# Designing a nanobody against a MarR family regulator

The target is a bacterial transcriptional regulator of the MarR family, or possibly one domain of it.

Target sequence: MDAPYQLIGQFLREHPDVFCVDCLAKAIEASPSQVSMATQRLLAGEAAFAARLDICSRCARRRMVIRAAA

Starting nanobody: QVQLQESGGGLVQAGSSLRLACAATGSIRSILAQGWYRQAPGKQRGMVAIILIDGDTYYADSVKGRFTISRDNAKNTVYLQMNSLKPEDTATYYCHALIVLADSEDGEGRYYWGQGTQVTVSS

Predicted structure:
């Protein structure tokens, strides 16, 4: 069971904003390392999630951010 | 067009060190994330280490304290310093990167893989 993978995917689909790894970790209460691994899995899948360099919607820092693509 | 080239693999004794390199070349606007996955025979490919564009680094629990990822931005190259190697570190190590192409319209990254380099650690 990979709870961070499922929780991050659900969180991003429910929140159409952009979030960095650290803010996702806070939102789902998981370690940044688990979240980084899970986001890389999400992004390696086709079309459902995307990443870019932008201002994180939660912390307002310029970082790699992730969003649900569709 | 983007290429990822790994180097630095080999056969070493337990307790030894190796340093892997992964150079990214091609029509690149930016690299959002770059690092390594590894896969041993009969196992799933798993993340080893990754460095993000903002400089943050993340490691699998099994390598924390022994492996260090670093980046040379001038060369678009990341390095993995692997210390205190164990037989269970034996695997094919794949470079991966999330790259925004030079002609990207939305600034969003695409995922690229290298060919892999073998690391074998004997007891």
């Amino acid at each position: 069971m990979d709870a961070p993978y499922q929780l991050i995917g659900q969180f991003l689909r429910e929140h159409p904003d952009v979030f960095c790894v650290d803010c996702l970790a806070k939102a789902i209460e998981a370690s940044p390392s688990q979240v980084s691994m899970a986001t890389q899995r999400l992004l390696a899948g086709e079309a459902a999630f995307a990443a870019r360099l932008d201002i994180c919607s939660r912390c307002a820092r310029r970082r790699m951010v992730i969003r649900a693509a569709a | 067009q983007v290429q990822l080239q790994e180097s630095g693999g080999g056969l070493v004794q337990a307790g030894s060190s190796l340093r892997l390199a992964c150079a990214a070349t091609g029509s690149i606007r930016s690299i959002l994330a770059q690092g390594w996955y590894r896969q041993a025979p009969g196992k799933q490919r798993g993340m080893v280490a990754i460095i993000l564009i903002d400089g943050d680094t993340y490691y699998a629990d099994s390598v924390k304290g022994r492996f260090t990822i670093s980046r040379d931005n001038a060369k678009n190259t990341v390095y993995l310093q692997m210390n205190s190697l164990k037989p269970e570190d034996t695997a094919t190590y794949y470079c991966h990167a999330l790259i925004v192409l030079a002609d990207s319209e939305d600034g969003e990254g695409r995922y690229y893989w290298g060919q892999g380099t073998q690391v074998t650690v004997s007891s």

The site combines target residues in helices (V21, D22, P32, S33, S36, M37, Q40, L43, A44) and in strands (A50 to L53, R63, M64, R67). At the start, the nanobody's CDR1 faces the strands, CDR2 and CDR3 reach both regions, and framework M47 rests on target M37. Numbering is sequential along each chain and follows no antibody scheme.

All structures and binding effects here are computed by a model, and none is measured. Each trial places mutations in the best design so far and is compared with it.

## 1. L32F

What does L32F do in CDR1? Predicted affinity decreases sharply. The binder's leucine nestles against target A51, R52, L53 and M64, whereas the variant cannot be placed with confidence. Phenylalanine is also hydrophobic, but its rigid ring may be too bulky here.

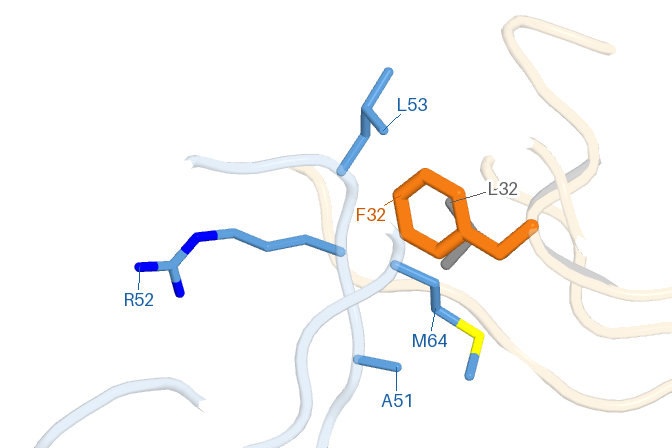
L32F laid onto the earlier pose beside target A51, R52, L53 and M64, with the old side chain gray, the new one orange and target residues blue. Dashes in these pictures mark polar contacts in a single prediction; the text follows the consensus of the predictions, so the two can differ.

## 2. Y58R/G107I/E108M

How does Y58R/G107I/E108M fare across CDR2 and CDR3? It is predicted to bind much worse, and its pose is uncertain. Binder Y58 had hydrogen-bonded to target D22, G107 had grazed the strands, and E108 had formed salt bridges with target R52 and R67. Methionine cannot pair with those charges, but any of the mutations could be responsible.

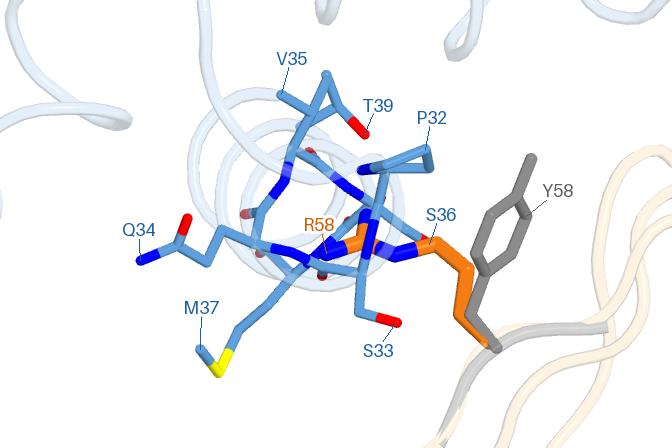
Y58R laid onto the earlier pose, near target P32, S33, S36 and M37.

## 3. Y58F

What happens when Y58F removes just a hydroxyl? Predicted affinity falls steeply, and no reliable pose emerges. The tyrosine lies against target V21, P32, S33 and S36 while hydrogen-bonding to D22. Phenylalanine keeps the ring, so this partly polar patch seems to need a hydrogen-bonding group too.

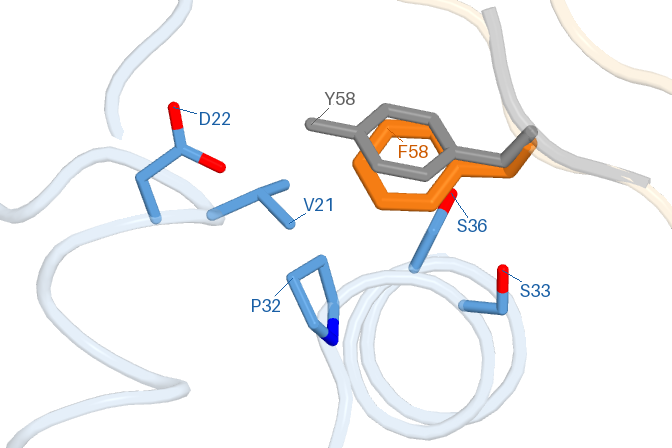
Y58F laid onto the earlier pose, with target V21, D22, P32, S33 and S36.

## 4. L98T

Where does L98T, in CDR3, leave the design? It is predicted to bind worse. Leucine lightly touches target L43, A51 and M64, while the shorter, more polar threonine only brushes Q40. Even light cover over this hydrophobic surface appears useful.

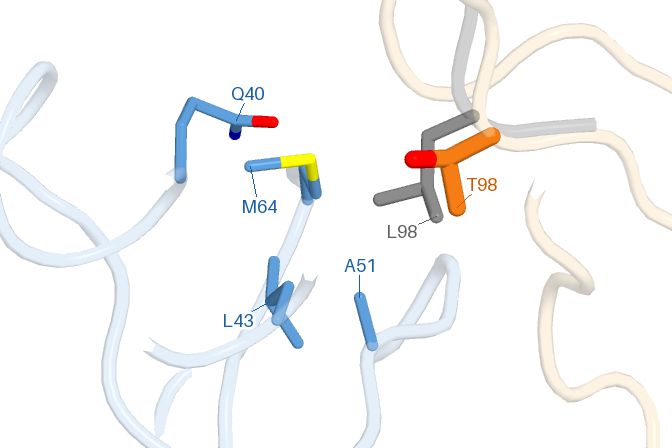
L98T with target Q40, L43, A51 and M64.

## 5. Y58H/G107L/G109E

What follows from Y58H/G107L/G109E? Predicted affinity decreases greatly, leaving no dependable pose. Besides replacing the tyrosine, this gives side chains to two CDR3 glycines, including G109, whose backbone hydrogen-bonds to that of target A51. The loop may need glycine's flexibility, though no mutation can be singled out.

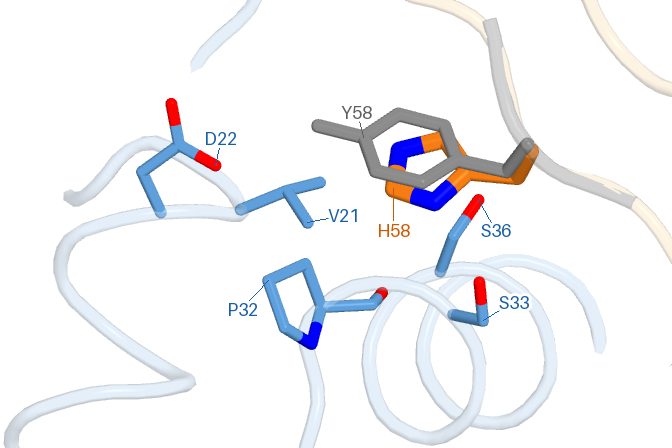
Y58H laid onto the earlier pose, among target V21, D22, P32, S33 and S36.

## 6. L32W/E108N/Y111T

How does L32W/E108N/Y111T affect CDR1 and CDR3? The variant is predicted to bind far worse, and its placement is unresolved. It enlarges the binder side chain facing target L53 and M64, removes the charge paired with R52 and R67, and shrinks the residue resting on A44. Each is a plausible cost.

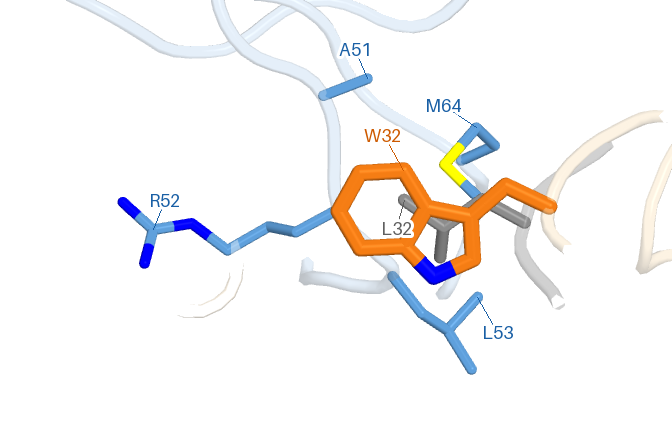
L32W beside target A51, R52, L53 and M64.

## 7. Y111Q

What does Y111Q bring to CDR3? Predicted affinity increases, and this becomes the best design so far. Tyrosine simply rested on target A44. Glutamine lies against L43 and A44 and hydrogen-bonds to the backbone of Q40 and L43, as well as to the Q40 side chain. Its amide probably suits these polar groups well enough to offset losses elsewhere, including binder E108's salt bridge to target R52.

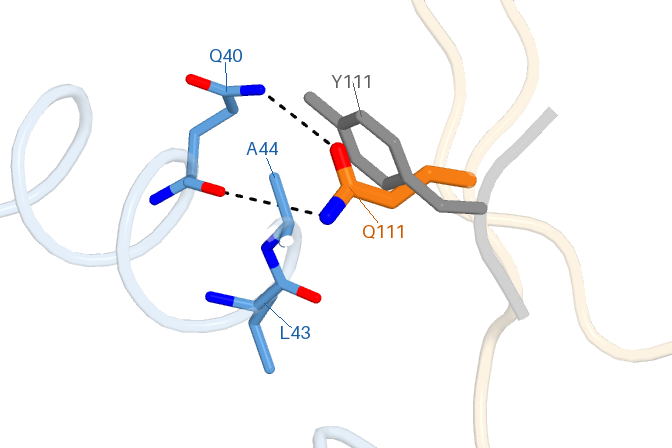
Y111Q with target Q40, L43 and A44.

## 8. L32M

What is the effect of L32M? Predicted affinity drops substantially. Methionine still meets target A51, R52 and M64 but misses L53. Binder Q111 also loses its bond to the target's Q40 side chain, although E108 regains its bridge to R52. Leucine's branched shape seems to matter beyond its hydrophobicity.

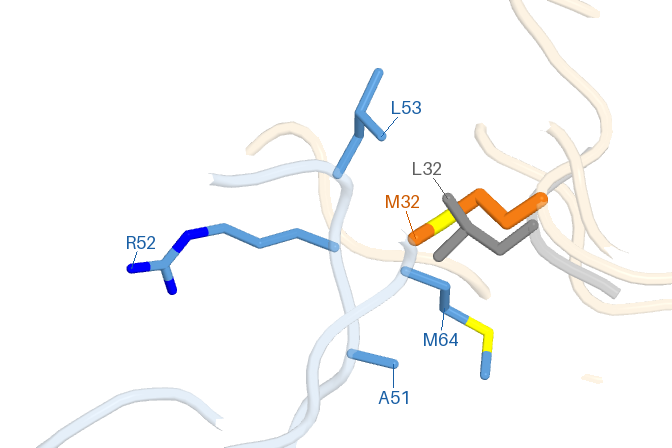
L32M against target A51, R52, L53 and M64.

## 9. L32I/Y59F/Q111F

How does L32I/Y59F/Q111F perform? It is predicted to bind much worse, without a trustworthy pose. Isoleucine moves the branch point at binder position 32, and phenylalanine at 111 cannot make glutamine's side-chain hydrogen bonds. Binder Y59 bonds to target S33 through its backbone, so its hydroxyl is a less obvious suspect, but the effects cannot be separated.

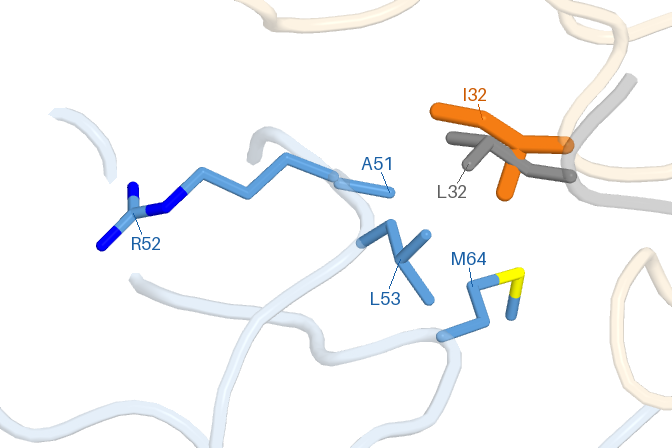
L32I next to target A51, R52, L53 and M64.

## 10. I53L/Y58W/H96L

What comes of I53L/Y58W/H96L? There is a large decrease in predicted affinity, and the docking is uncertain. In the binder, I53 had rested on target L53, Y58 had bonded to D22, and H96 had lain against Q40. A bulkier ring at 58 or a nonpolar side chain beside Q40 could each fit poorly.

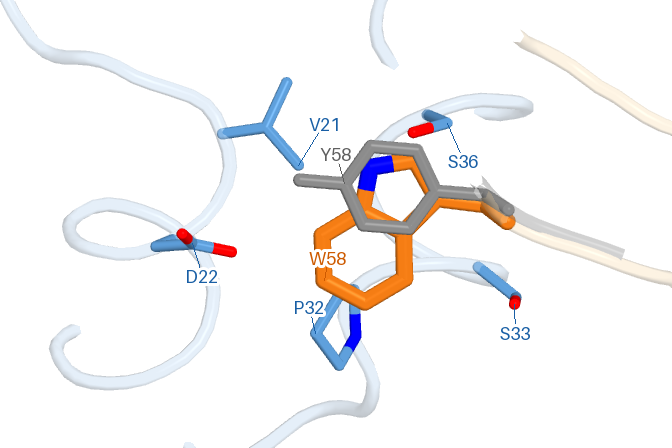
Y58W laid onto the earlier pose, beside target V21, D22, P32, S33 and S36.

## 11. L98P

What does proline do in L98P? The design is predicted to bind far worse. Leucine, which now sits against target L43, gives way to a residue that only skims Q40. Binder Y58 also shifts toward target S33 and S36, losing V21 and its bond to D22. Proline's constrained backbone may disturb how the whole nanobody sits.

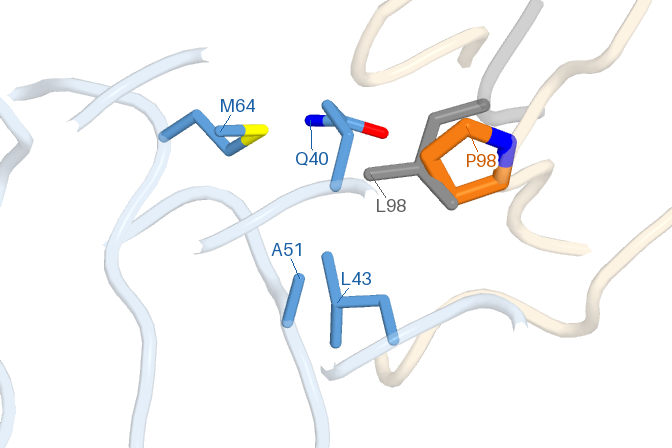
L98P near target Q40, L43, A51 and M64.

## 12. L98Y

And what about a larger side chain, with L98Y? Predicted affinity decreases. Tyrosine keeps leucine's contact with target L43 and adds M64, so the contacts do not explain the loss. Touching more of the target does not guarantee a better fit.

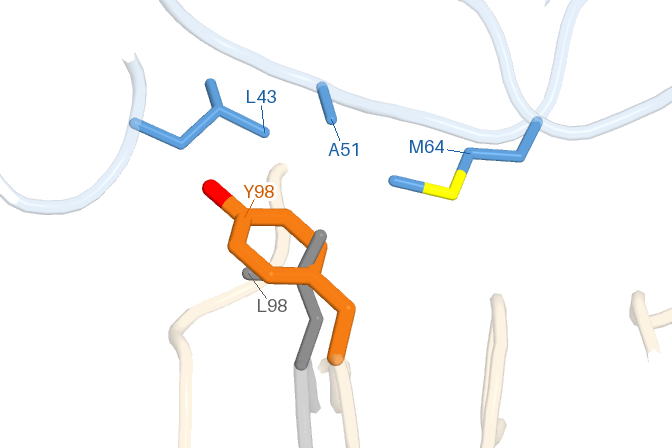
L98Y with target L43, A51 and M64.

## 13. L98S

How does a small polar residue fare, with L98S? It is predicted to bind worse. Serine gives up target L43 and finds no lasting contact. Binder Q111 loses its hydrogen bonds to target Q40, although E108 recovers its bridge to R52. Leucine may both cover L43 and help position CDR3.

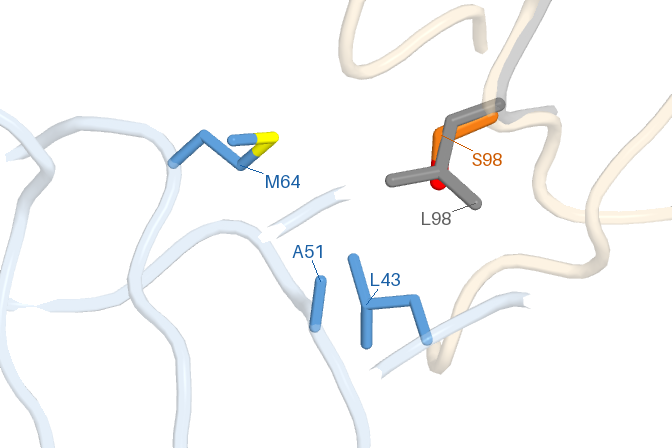
L98S near target L43, A51 and M64.

## 14. Q111W

What changes with Q111W? Predicted affinity decreases markedly. Tryptophan lies against target Q40, L43 and A44 but makes none of glutamine's hydrogen bonds, and the return of binder E108's bridge to target R52 does not compensate. As with tyrosine, a large ring seems less suitable here than an amide.

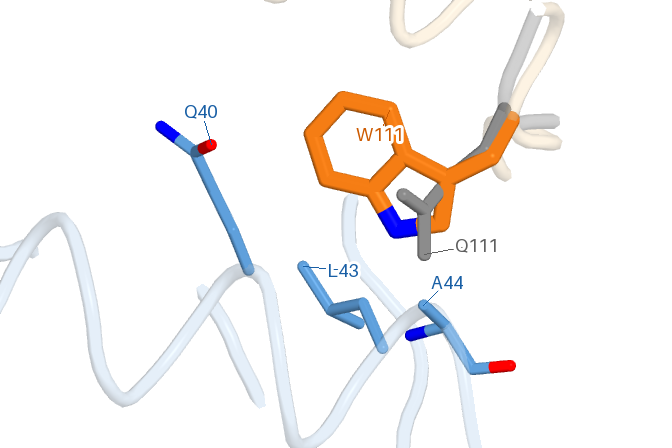
Q111W against target Q40, L43 and A44.

## 15. L32R

What happens when L32R puts a charge into CDR1? The variant is predicted to bind much worse and has no convincing pose. Leucine's neighbors are target A51, L53, M64 and the positive R52, probably a poor setting for a long cationic side chain.

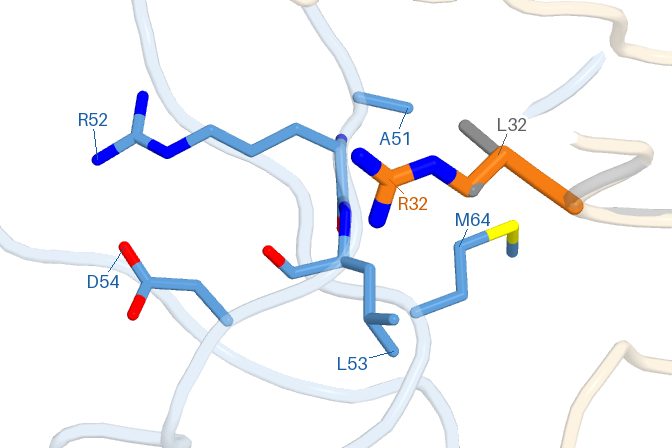
L32R laid onto the earlier pose, with target A51, R52, L53, D54 and M64.

## 16. L32F/L98R/G107L

Where does L32F/L98R/G107L lead? Predicted affinity falls a long way, and the binding mode is unclear. L32F was already costly alone in the starting design. Here it comes with a charge at the position facing target L43 and added bulk where glycine skirted A51, R52 and L53, whose separate effects are unknown.

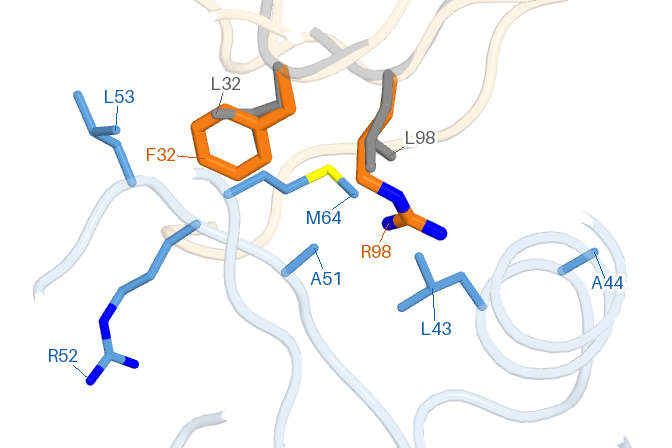
L32F and L98R laid onto the earlier pose, near target L43, A51, R52, L53 and M64.

## 17. I50Q/D54E/Y58H

What does I50Q/D54E/Y58H do to CDR2? It is predicted to bind better and becomes the best design so far. Where isoleucine only grazed target S36, binder Q50 hydrogen-bonds to S36 and Q40. The longer E54 keeps aspartate's salt bridge to target R63 and also bonds to the M64 backbone. H58 gives up tyrosine's contacts with target V21 and D22, lies along P32, S33 and S36, and hydrogen-bonds to S36.

Elsewhere, binder L52 picks up target V21 and binder I53 gains M64, while Q111 loses its bond to the Q40 side chain. The new polar contacts plausibly explain the gain, but no single mutation can take credit. Y58H also appeared in trial 5, so a combination's result need not describe each member.

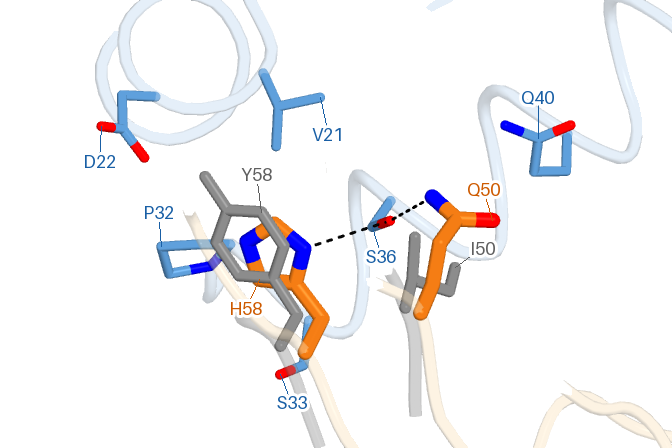
Y58H and I50Q with target V21, D22, P32, S33, S36 and Q40.

## 18. I53S

How does I53S affect CDR2? Predicted affinity decreases. The binder's isoleucine presses against target L53 and M64, which serine scarcely reaches. Binder E54 also loses its links to target R63 and M64, and Q50 its hydrogen bond to Q40. This hydrophobic contact may hold the neighboring polar residues in place.

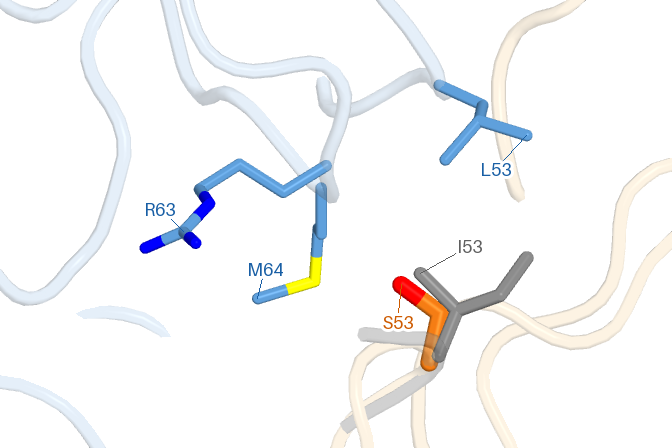
I53S beside target L53, R63 and M64.

## 19. I53L/G109M/Q111P

What results from I53L/G109M/Q111P? The variant is predicted to bind far worse, with no well-defined pose. It reshapes the side chain on target L53 and M64, replaces the glycine bonded to A51, and removes the amide bonded to the Q40 backbone. Distortion of CDR3 is plausible, but the individual costs are unknown.

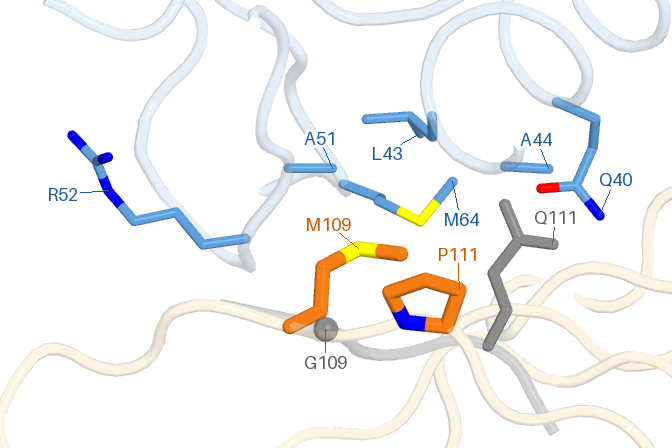
G109M and Q111P near target Q40, L43, A44, A51, R52 and M64.

## What this target wants

The best design overall carries I50Q/D54E/Y58H/Y111Q. It has a confidently modelled interface and is predicted to bind far better than the starting nanobody.

Final sequence: QVQLQESGGGLVQAGSSLRLACAATGSIRSILAQGWYRQAPGKQRGMVAQILIEGDTHYADSVKGRFTISRDNAKNTVYLQMNSLKPEDTATYYCHALIVLADSEDGEGRQYWGQGTQVTVSS

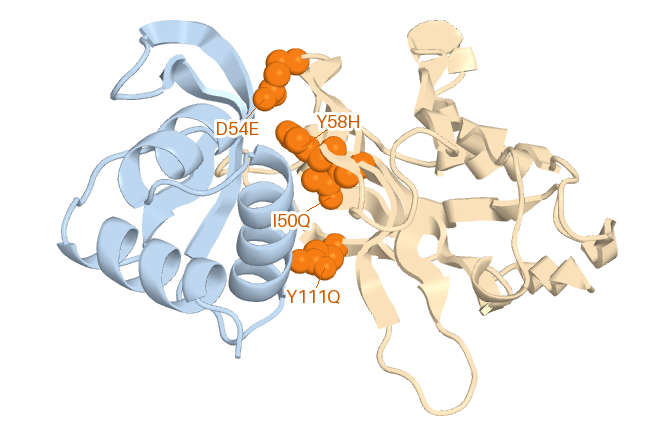
The whole final complex, with the target pale blue, the binder pale orange and side chains that differ from the start as orange spheres.

On the strands, the predictions favor aliphatic side chains of the proper shape: binder L32 against target A51, R52, L53 and M64, supported by binder I53. Leucine is also preferred at binder position 98, near target L43. Acidic residues meet the surrounding arginines, with binder E54 and D56 paired to target R63, and E108 to R67. Binder G109 bonds to the target's A51 backbone, though its replacement was never tested alone.

On the helices, the predictions favor side chains that can hydrogen-bond: binder Q111 at the target's Q40 backbone, and Q50 and H58, introduced together with E54, around target S36 and Q40.

They disfavor aromatic, unbranched or charged replacements for binder L32, serine at 53, phenylalanine at 58, large rings at 111, and small polar residues, tyrosine or especially proline at 98. Restoring an exposed salt bridge or adding a contact is not enough when the packing and hydrogen bonds around it suffer.